Scientist: The target is an AraC-type arabinose-binding/dimerisation domain-containing protein from Alphaproteobacteria, possibly just one domain of it.

Target sequence: MSNALRIVRGRFGRVALLDMDRPLVRHAHPHCHVLLKVEGADTQFSVRDRLVPLTDESAVLINAWEPHAYAHDQARPKTVILALYIEPQWLGHFRSNWVASHAPDFFDTNVGSITPDNMVQLVTRPAT

Starting minibinder: SEELKRRLREIRELAGDLLKQAKESGNPEVDELIEQYREVVREVDEADDDDDDDDELRRNYKRLRRIQEEAYFLLIEDLARKNR

Here is the predicted structure of the unmutated complex.
Amino acid sequence: MSNALRIVRGRFGRVALLDMDRPLVRHAHPHCHVLLKVEGADTQFSVRDRLVPLTDESAVLINAWEPHAYAHDQARPKTVILALYIEPQWLGHFRSNWVASHAPDFFDTNVGSITPDNMVQLVTRPAT
Amino acid sequence: SEELKRRLREIRELAGDLLKQAKESGNPEVDELIEQYREVVREVDEADDDDDDDDELRRNYKRLRRIQEEAYFLLIEDLARKNR
């Protein structure tokens, strides 16, 4: 059954649910990027020419203007990806004194670990 | 500045490669972006032999950046329409 895919916009940026069955060439954009596998085959992105896995346990994190490509192996089944395009202004909401124009490297790494503990810490992490 | 020239070359390449991929989808909206891309590239090439003005470099960088972003989201929308 095919699903209709959507782009939802808000003050935070955009969320897109993408049915990704083919690679995308290298590109860059001003939004920070969080990429989560929702369904389908494990896959990967190339970020600054380094392969970063996208799995049930691994998210891809991309800073503003970091060049990246969707490096899907077309021999594998398609992957449904939840793509967050986050406005830098919105990210400043969660980090005092962070401004994208002065500190474009919001993420320290291009890979995020997804575990039950990380999901709980993400929703309960106001104390730091 | 040399940093602006480097960024301009990079975005020109990214936008060109992305438009080439987007054209393969057959989306006619991409043809309009290709024409806009060609116009900017022509203006950039006409400026290569002169003293570069940082304001003109920034203007053309922003134009290519916009074109690349629009091409990207047209391609993403096209991928969304092709789901099963």
């Amino acid at each position: 059954m095919s699903n209709a895919l959507r782009i939802v916009r808000g003050r935070f940026g955009r969320v897109a649910l993408l049915d990704m069955d083919r690679p995308l060439v290298r590109h860059a954009h001003p939004h920070c990027h969080v990429l989560l596998k929702v369904e389908g085959a494990d896959t990967q992105f190339s970020v600054r020419d380094r392969l970063v896995p996208l799995t049930d346990e691994s998210a891809v994190l991309i800073n503003a203007w970091e060049p990246h490509a969707y490096a899907h192996d077309q021999a594998r089944p398609k992957t449904v990806i939840l793509a967050l395009y986050i406005e830098p202004q919105w990210l400043g909401h969660f980090r005092s004194n962070w401004v994208a124009s002065h500190a474009p490297d919001f993420f320290d790494t291009n890979v995020g670990s997804i575990t039950p503990d990380n999901m709980v810490q993400l929703v309960t992490r106001p104390a730091t | 500045s040399e940093e602006l020239k480097r960024r301009l070359r990079e975005i020109r390449e990214l936008a060109g490669d992305l438009l080439k991929q987007a054209k393969e989808s057959g989306n006619p909206e991409v043809d309009e972006l290709i024409e806009q891309y060609r116009e900017v590239v022509r203006e950039v090439d006409e400026a290569d032999d002169d003293d570069d003005d940082d304001d003109e470099l920034r203007r053309n960088y922003k134009r290519l950046r916009r074109i690349q972003e629009e091409a990207y989201f047209l391609l993403i929308e096209d991928l969304a329409r092709k789901n099963r």

Colleague: All structures and outcomes here are computed, so a verdict on binding describes the quality of a predicted interface, with no experiment behind it.

Scientist: With the starting binder as the template, what does Tyr72Val do?

Colleague: It comes out behind in the prediction. Tyr72, in the binder's third helix, packs against the target's His27, His29 and Tyr85 and hydrogen-bonds to that tyrosine. The valine mutant cannot be placed reliably on the target. Valine is short and has no hydroxyl, so it probably loses both the reach and the polar contact. The template keeps tyrosine.

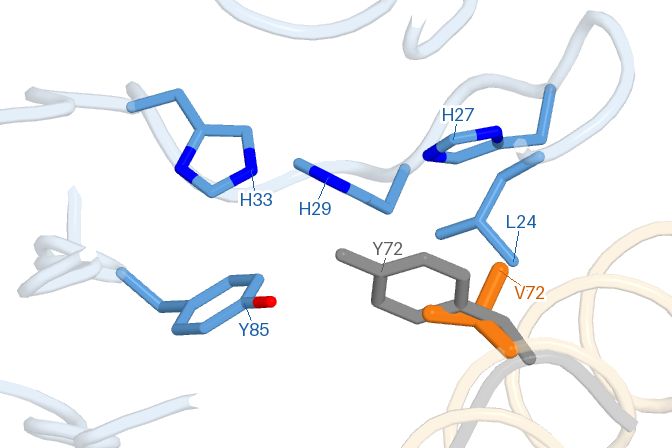
Tyr72Val near the target's His27, His29 and Tyr85, with the old side chain gray, the new one orange and target residues blue. The close-ups each come from a single predicted structure, whose polar contacts are dashed; the text goes by what most predictions agree on, which may be fewer bonds.

Scientist: What about Gln68Asn, in the same helix?

Colleague: That is predicted to be neutral. Glutamine hydrogen-bonds to the backbone of the target's Ala28, and asparagine, the same amide on a shorter stalk, does too. The binder's Leu18 also picks up a contact with the target's His27, without a net benefit. Either amide seems to serve, and Gln68 stays.

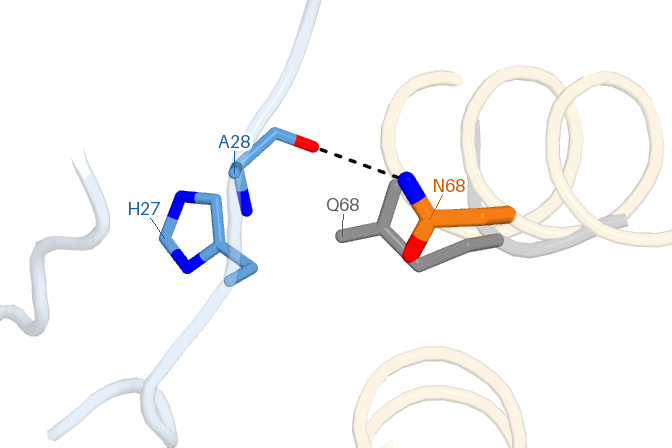
Gln68Asn beside the target's His27 and Ala28.

Scientist: And Phe73Trp?

Colleague: A predicted gain. Both residues lie against Arg14 and Tyr85 on the target's strands. Since the partners are unchanged, the contacts alone don't explain the difference. Plausibly the larger indole covers them better, as broad aromatic faces suit both arginine's flat charged group and another ring. Trp73 joins the template.

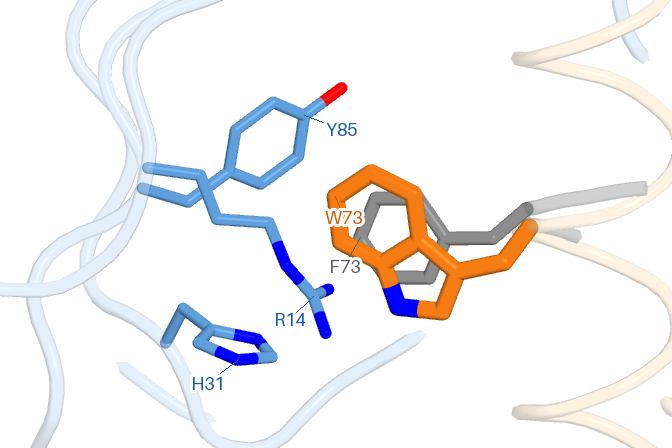
Phe73Trp with the target's Arg14, His31 and Tyr85.

Scientist: How does Leu14Asn fare, over in the binder's first helix?

Colleague: It brings a large predicted loss. Leu14 rests against Arg26 in a target loop, whereas the asparagine mutant has no trustworthy bound pose. Arginine has a hydrocarbon stem that leucine can pack on, and a small polar amide is probably a poor substitute. Asparagine is also less at home in a helix. Leucine stays.

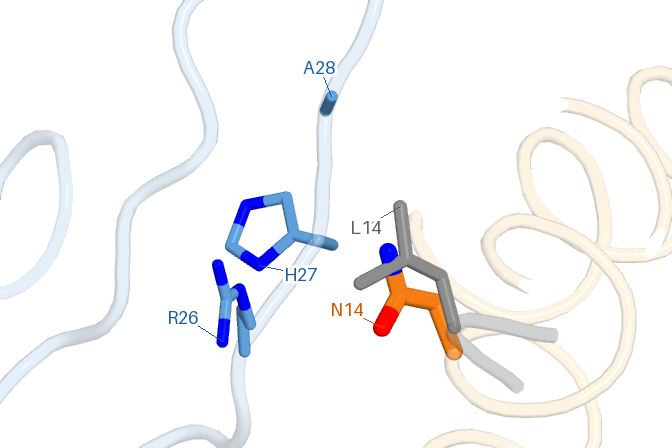
Leu14Asn next to the target's Arg26, His27 and Ala28.

Scientist: What happens with Leu14Lys?

Colleague: This mutant also comes out far behind in the prediction. The leucine contact with the target's Arg26 is gone, and no dependable pose replaces it. Lysine suits helices, so helix preference cannot explain both results. The likelier common cause is the loss of a branched, nonpolar side chain, with charge repulsion from Arg26 perhaps adding to it here. The template is unchanged.

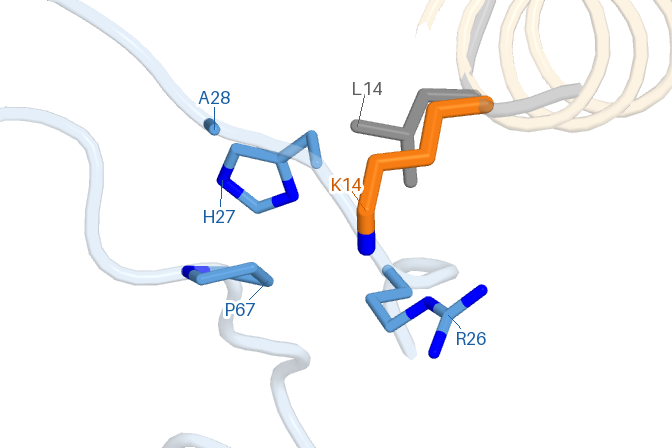
Leu14Lys with the target's Arg26, His27, Ala28 and Pro67.

Scientist: Back in the third helix, what does Arg65Ala do?

Colleague: The prediction shows no real change. Arginine packs on the target's Trp65, which happens to share its number, and alanine still touches that ring. Nearby contacts shuffle: the binder's Tyr61 meets the same tryptophan, for example, while its Glu69 leaves the target's Pro30. The long, charged side chain appears dispensable, but with nothing gained, Arg65 remains.

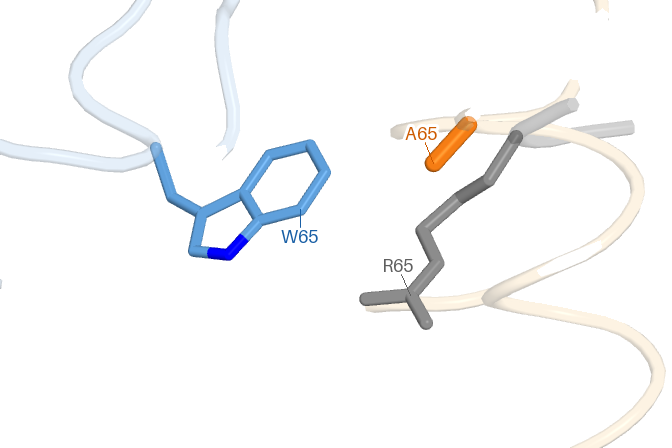
Arg65Ala beside the target's Trp65.

Scientist: And Asn83Gln, in the binder's tail?

Colleague: It is predicted to be neutral. In the template, asparagine only grazes the target's Ala4, Leu5 and Leu17, and glutamine makes no lasting contact. There seems to be little here to lose, so the edit is set aside.

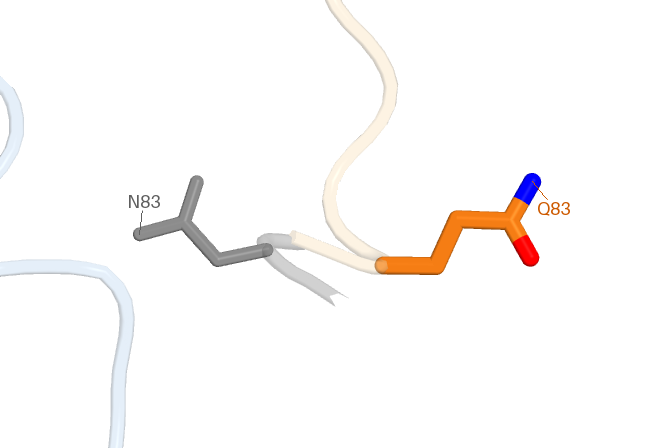
Asn83Gln, with no target residue near enough to be drawn.

Scientist: What comes of Tyr72Arg?

Colleague: It is predicted to be strongly deleterious. The template's tyrosine nestles among the target's Leu24, His27, His29 and Tyr85, with its hydrogen bond to Tyr85. With arginine, the binder finds no convincing placement. Arginine has the length that valine lacks, so reach alone is apparently not enough. This site seems to prefer an uncharged ring, though these edits don't separate the ring's contribution from the hydroxyl's. Tyr72 stays.

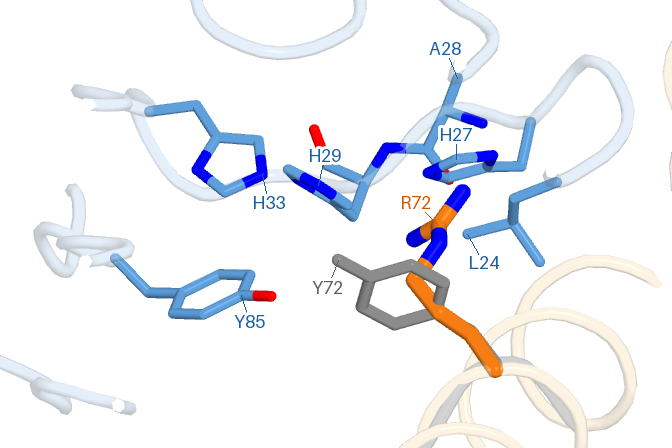
Tyr72Arg among the target's Leu24, His27, His29 and Tyr85.

Scientist: How about Arg65Pro?

Colleague: That gives a predicted loss. Arginine's packing on the target's Trp65 gives way to an uncertain pose for the whole binder. Alanine is tolerated, so the missing arginine is unlikely to be the cause. Proline lacks the backbone hydrogen needed within a helix and probably distorts the one carrying the binder's Tyr72 and Trp73. It is not carried forward.

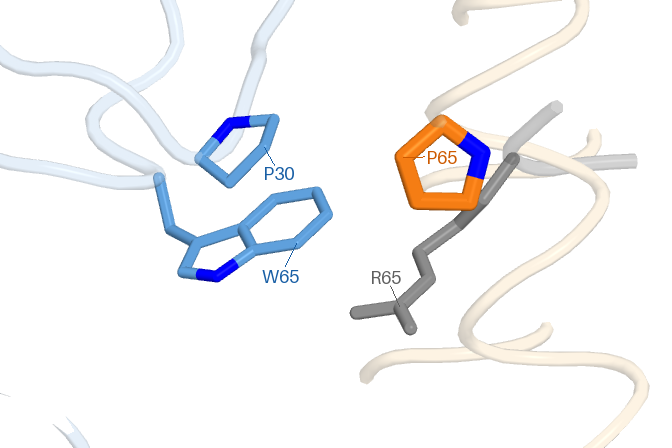
Arg65Pro near the target's Pro30 and Trp65.

Scientist: What does Trp73Tyr do?

Colleague: It comes out behind in the prediction. Tyrosine packs on the target's Arg14 and Tyr85, as tryptophan does, and even adds a hydrogen bond to Arg14. A new hydrogen bond need not pay off, since both partners give up water to form it. Taken with phenylalanine, this suggests that the breadth of the ring matters more. Tryptophan is retained.

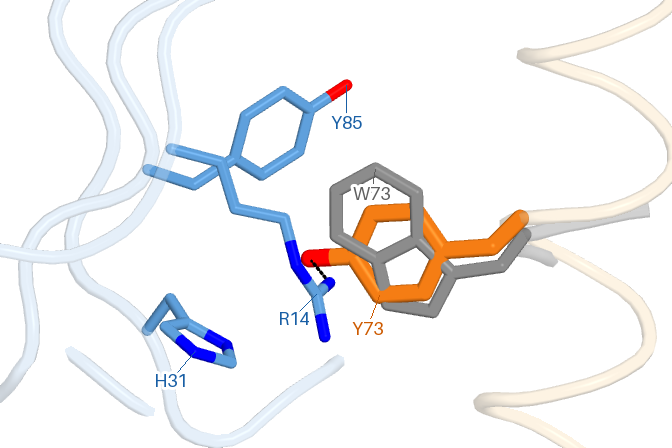
Trp73Tyr with the target's Arg14, His31 and Tyr85.

Scientist: And Leu79Phe, near the end of the third helix?

Colleague: This edit is predicted to be beneficial. Leucine packs on the target's Met20, while phenylalanine reaches Leu18, Met20 and Arg22, and its backbone hydrogen-bonds to that of the target's Asp19. The binder's Arg81 also gains packing and a backbone hydrogen bond with the target's Leu17, plus a salt bridge to its Glu39, though the binder's Glu69 loses touch with the target's Pro30. The larger ring probably fills this mostly nonpolar patch better and helps seat the helix end. Phe79 enters the template.

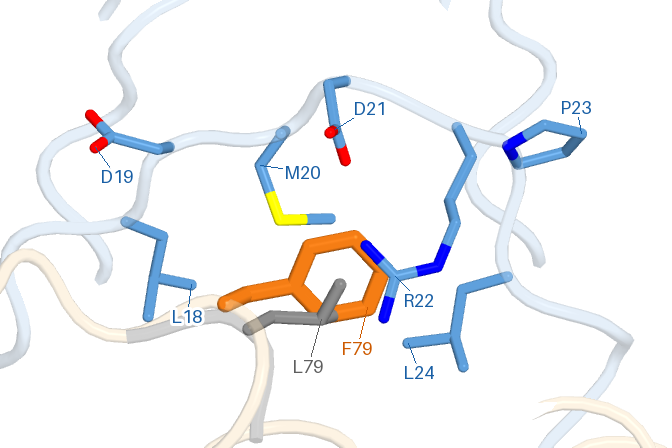
Leu79Phe with the target's Leu18, Asp19, Met20 and Arg22.

Scientist: What about Lys82Arg, in the tail?

Colleague: The mutant comes out ahead in the prediction. Its own contacts hardly say why, as lysine just brushes the target's Ala4 and arginine just brushes its Arg6. The neighbours do change. The binder's Ala80 now hydrogen-bonds with the target's Arg6, including backbone to backbone, and packs on its Ile7. Meanwhile the binder's Arg81 lets go of the target's Leu17 and Asp19. The benefit may be indirect, through a resettling of the binder's end. Arg82 is carried forward.

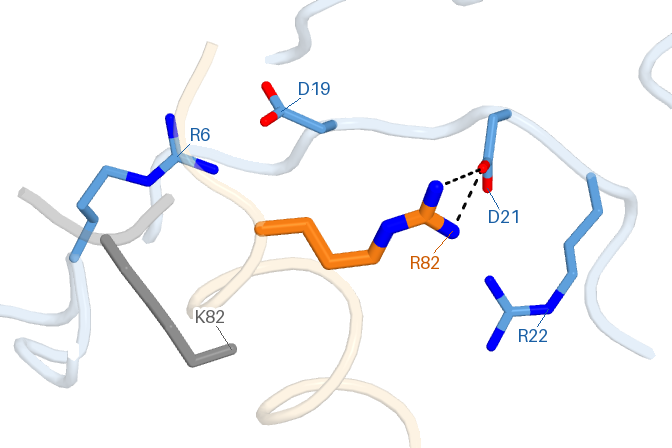
Lys82Arg with the target's Arg6, Asp19, Asp21 and Arg22.

Scientist: How does Leu14Asn fare on this template?

Colleague: Again there is a large predicted loss. Leucine here packs on the target's Arg26 and His27, and asparagine leaves the binder without a reliable pose. The edits at the end of the third helix apparently cannot make up for losing this contact from the first. Leu14 stays.

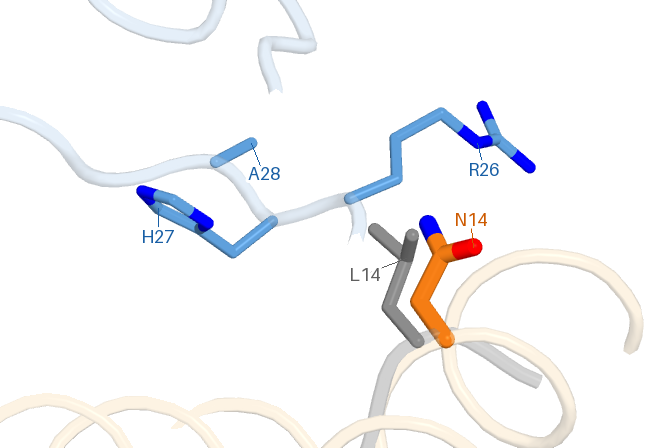
Leu14Asn beside the target's Arg26, His27 and Ala28.

Scientist: What is the effect of Glu69Asp?

Colleague: Essentially none in the prediction. At this third-helix position, neither acid holds a steady contact with the target, so shortening it probably matters little. A salt bridge appears elsewhere, between the binder's Glu10 and the target's Arg26, without improving the outcome. The template keeps glutamate.

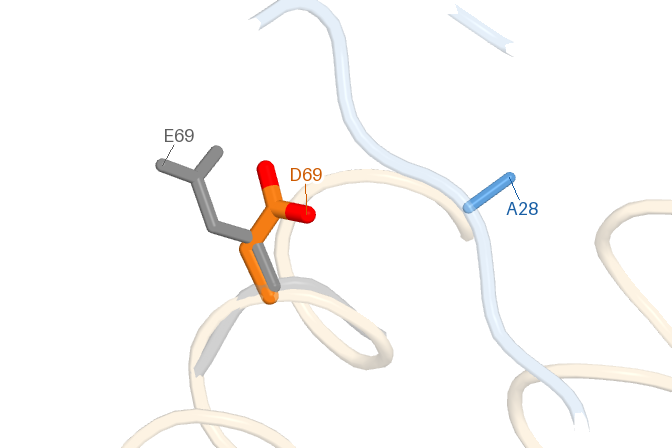
Glu69Asp near the target's Ala28.

Scientist: And Trp73Asn?

Colleague: It is predicted to be deleterious. Where tryptophan covers the target's Arg14 and Tyr85, asparagine makes only glancing contact with Arg14. Farther along, the binder's Glu77 loses its packing on the target's Leu5, and its Ala80 loses the backbone pairing with the target's Arg6. That fits the idea that a broad ring here helps hold the rest of the helix in place. Trp73 remains.

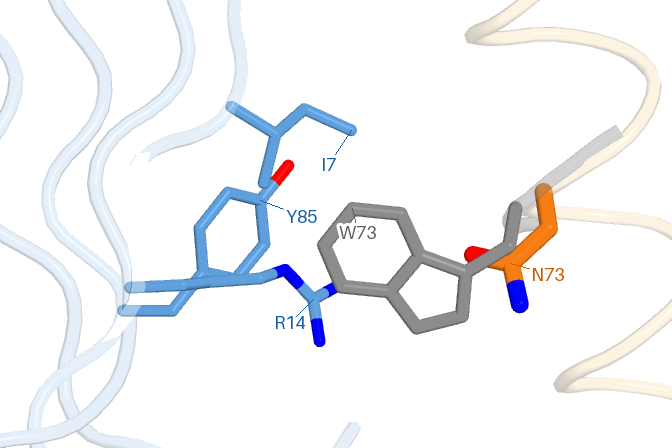
Trp73Asn with the target's Ile7, Arg14 and Tyr85.

Scientist: What does Arg65Asp do?

Colleague: It comes out level in the prediction. Aspartate scarcely reaches the target's Trp65, on which arginine packs, and it reverses the charge. Neither change seems to matter, which supports the view that proline's problem lies in the backbone. Arginine stays.

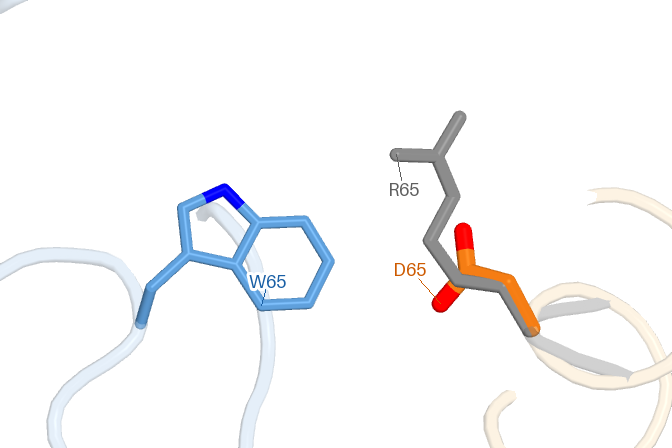
Arg65Asp next to the target's Trp65.

Scientist: Which design is best overall?

Colleague: The one carrying Phe73Trp, Leu79Phe and Lys82Arg. It comes out far ahead of the starting binder in the prediction, and its interface is modelled with confidence.

Final sequence: SEELKRRLREIRELAGDLLKQAKESGNPEVDELIEQYREVVREVDEADDDDDDDDELRRNYKRLRRIQEEAYWLLIEDFARRNR

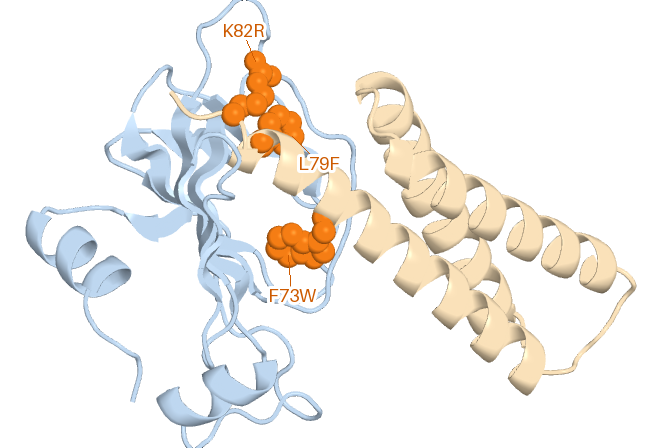
The whole final complex, with the target pale blue, the binder pale orange and the side chains that differ from the start as orange spheres.

Scientist: So what does this target want from a binder?

Colleague: The predictions favor nonpolar and aromatic side chains at a few binder positions. Leucine at 14 lies against the target's Arg26 and His27, and tyrosine at 72 sits among its Leu24, His27, His29 and Tyr85. Tryptophan at 73 covers the target's Arg14 and Tyr85, and phenylalanine at 79 meets its Leu18, Met20 and Arg22. Arginine is preferred to lysine at 82, perhaps because of how the neighbouring backbone settles.

Either amide at binder position 68 can bond to the backbone of the target's Ala28. The binder's Leu18, Gln21, Leu75 and Ile76 also make modelled contacts, but their importance is untested. Positions 69 and 83 accept conservative edits, and 65 accepts even a charge reversal.

The predictions argue against polar or charged residues at 14, valine or arginine at 72, and proline within the helix at 65. They also disfavor anything smaller than tryptophan among the residues tried at 73, even when it offers an extra hydrogen bond.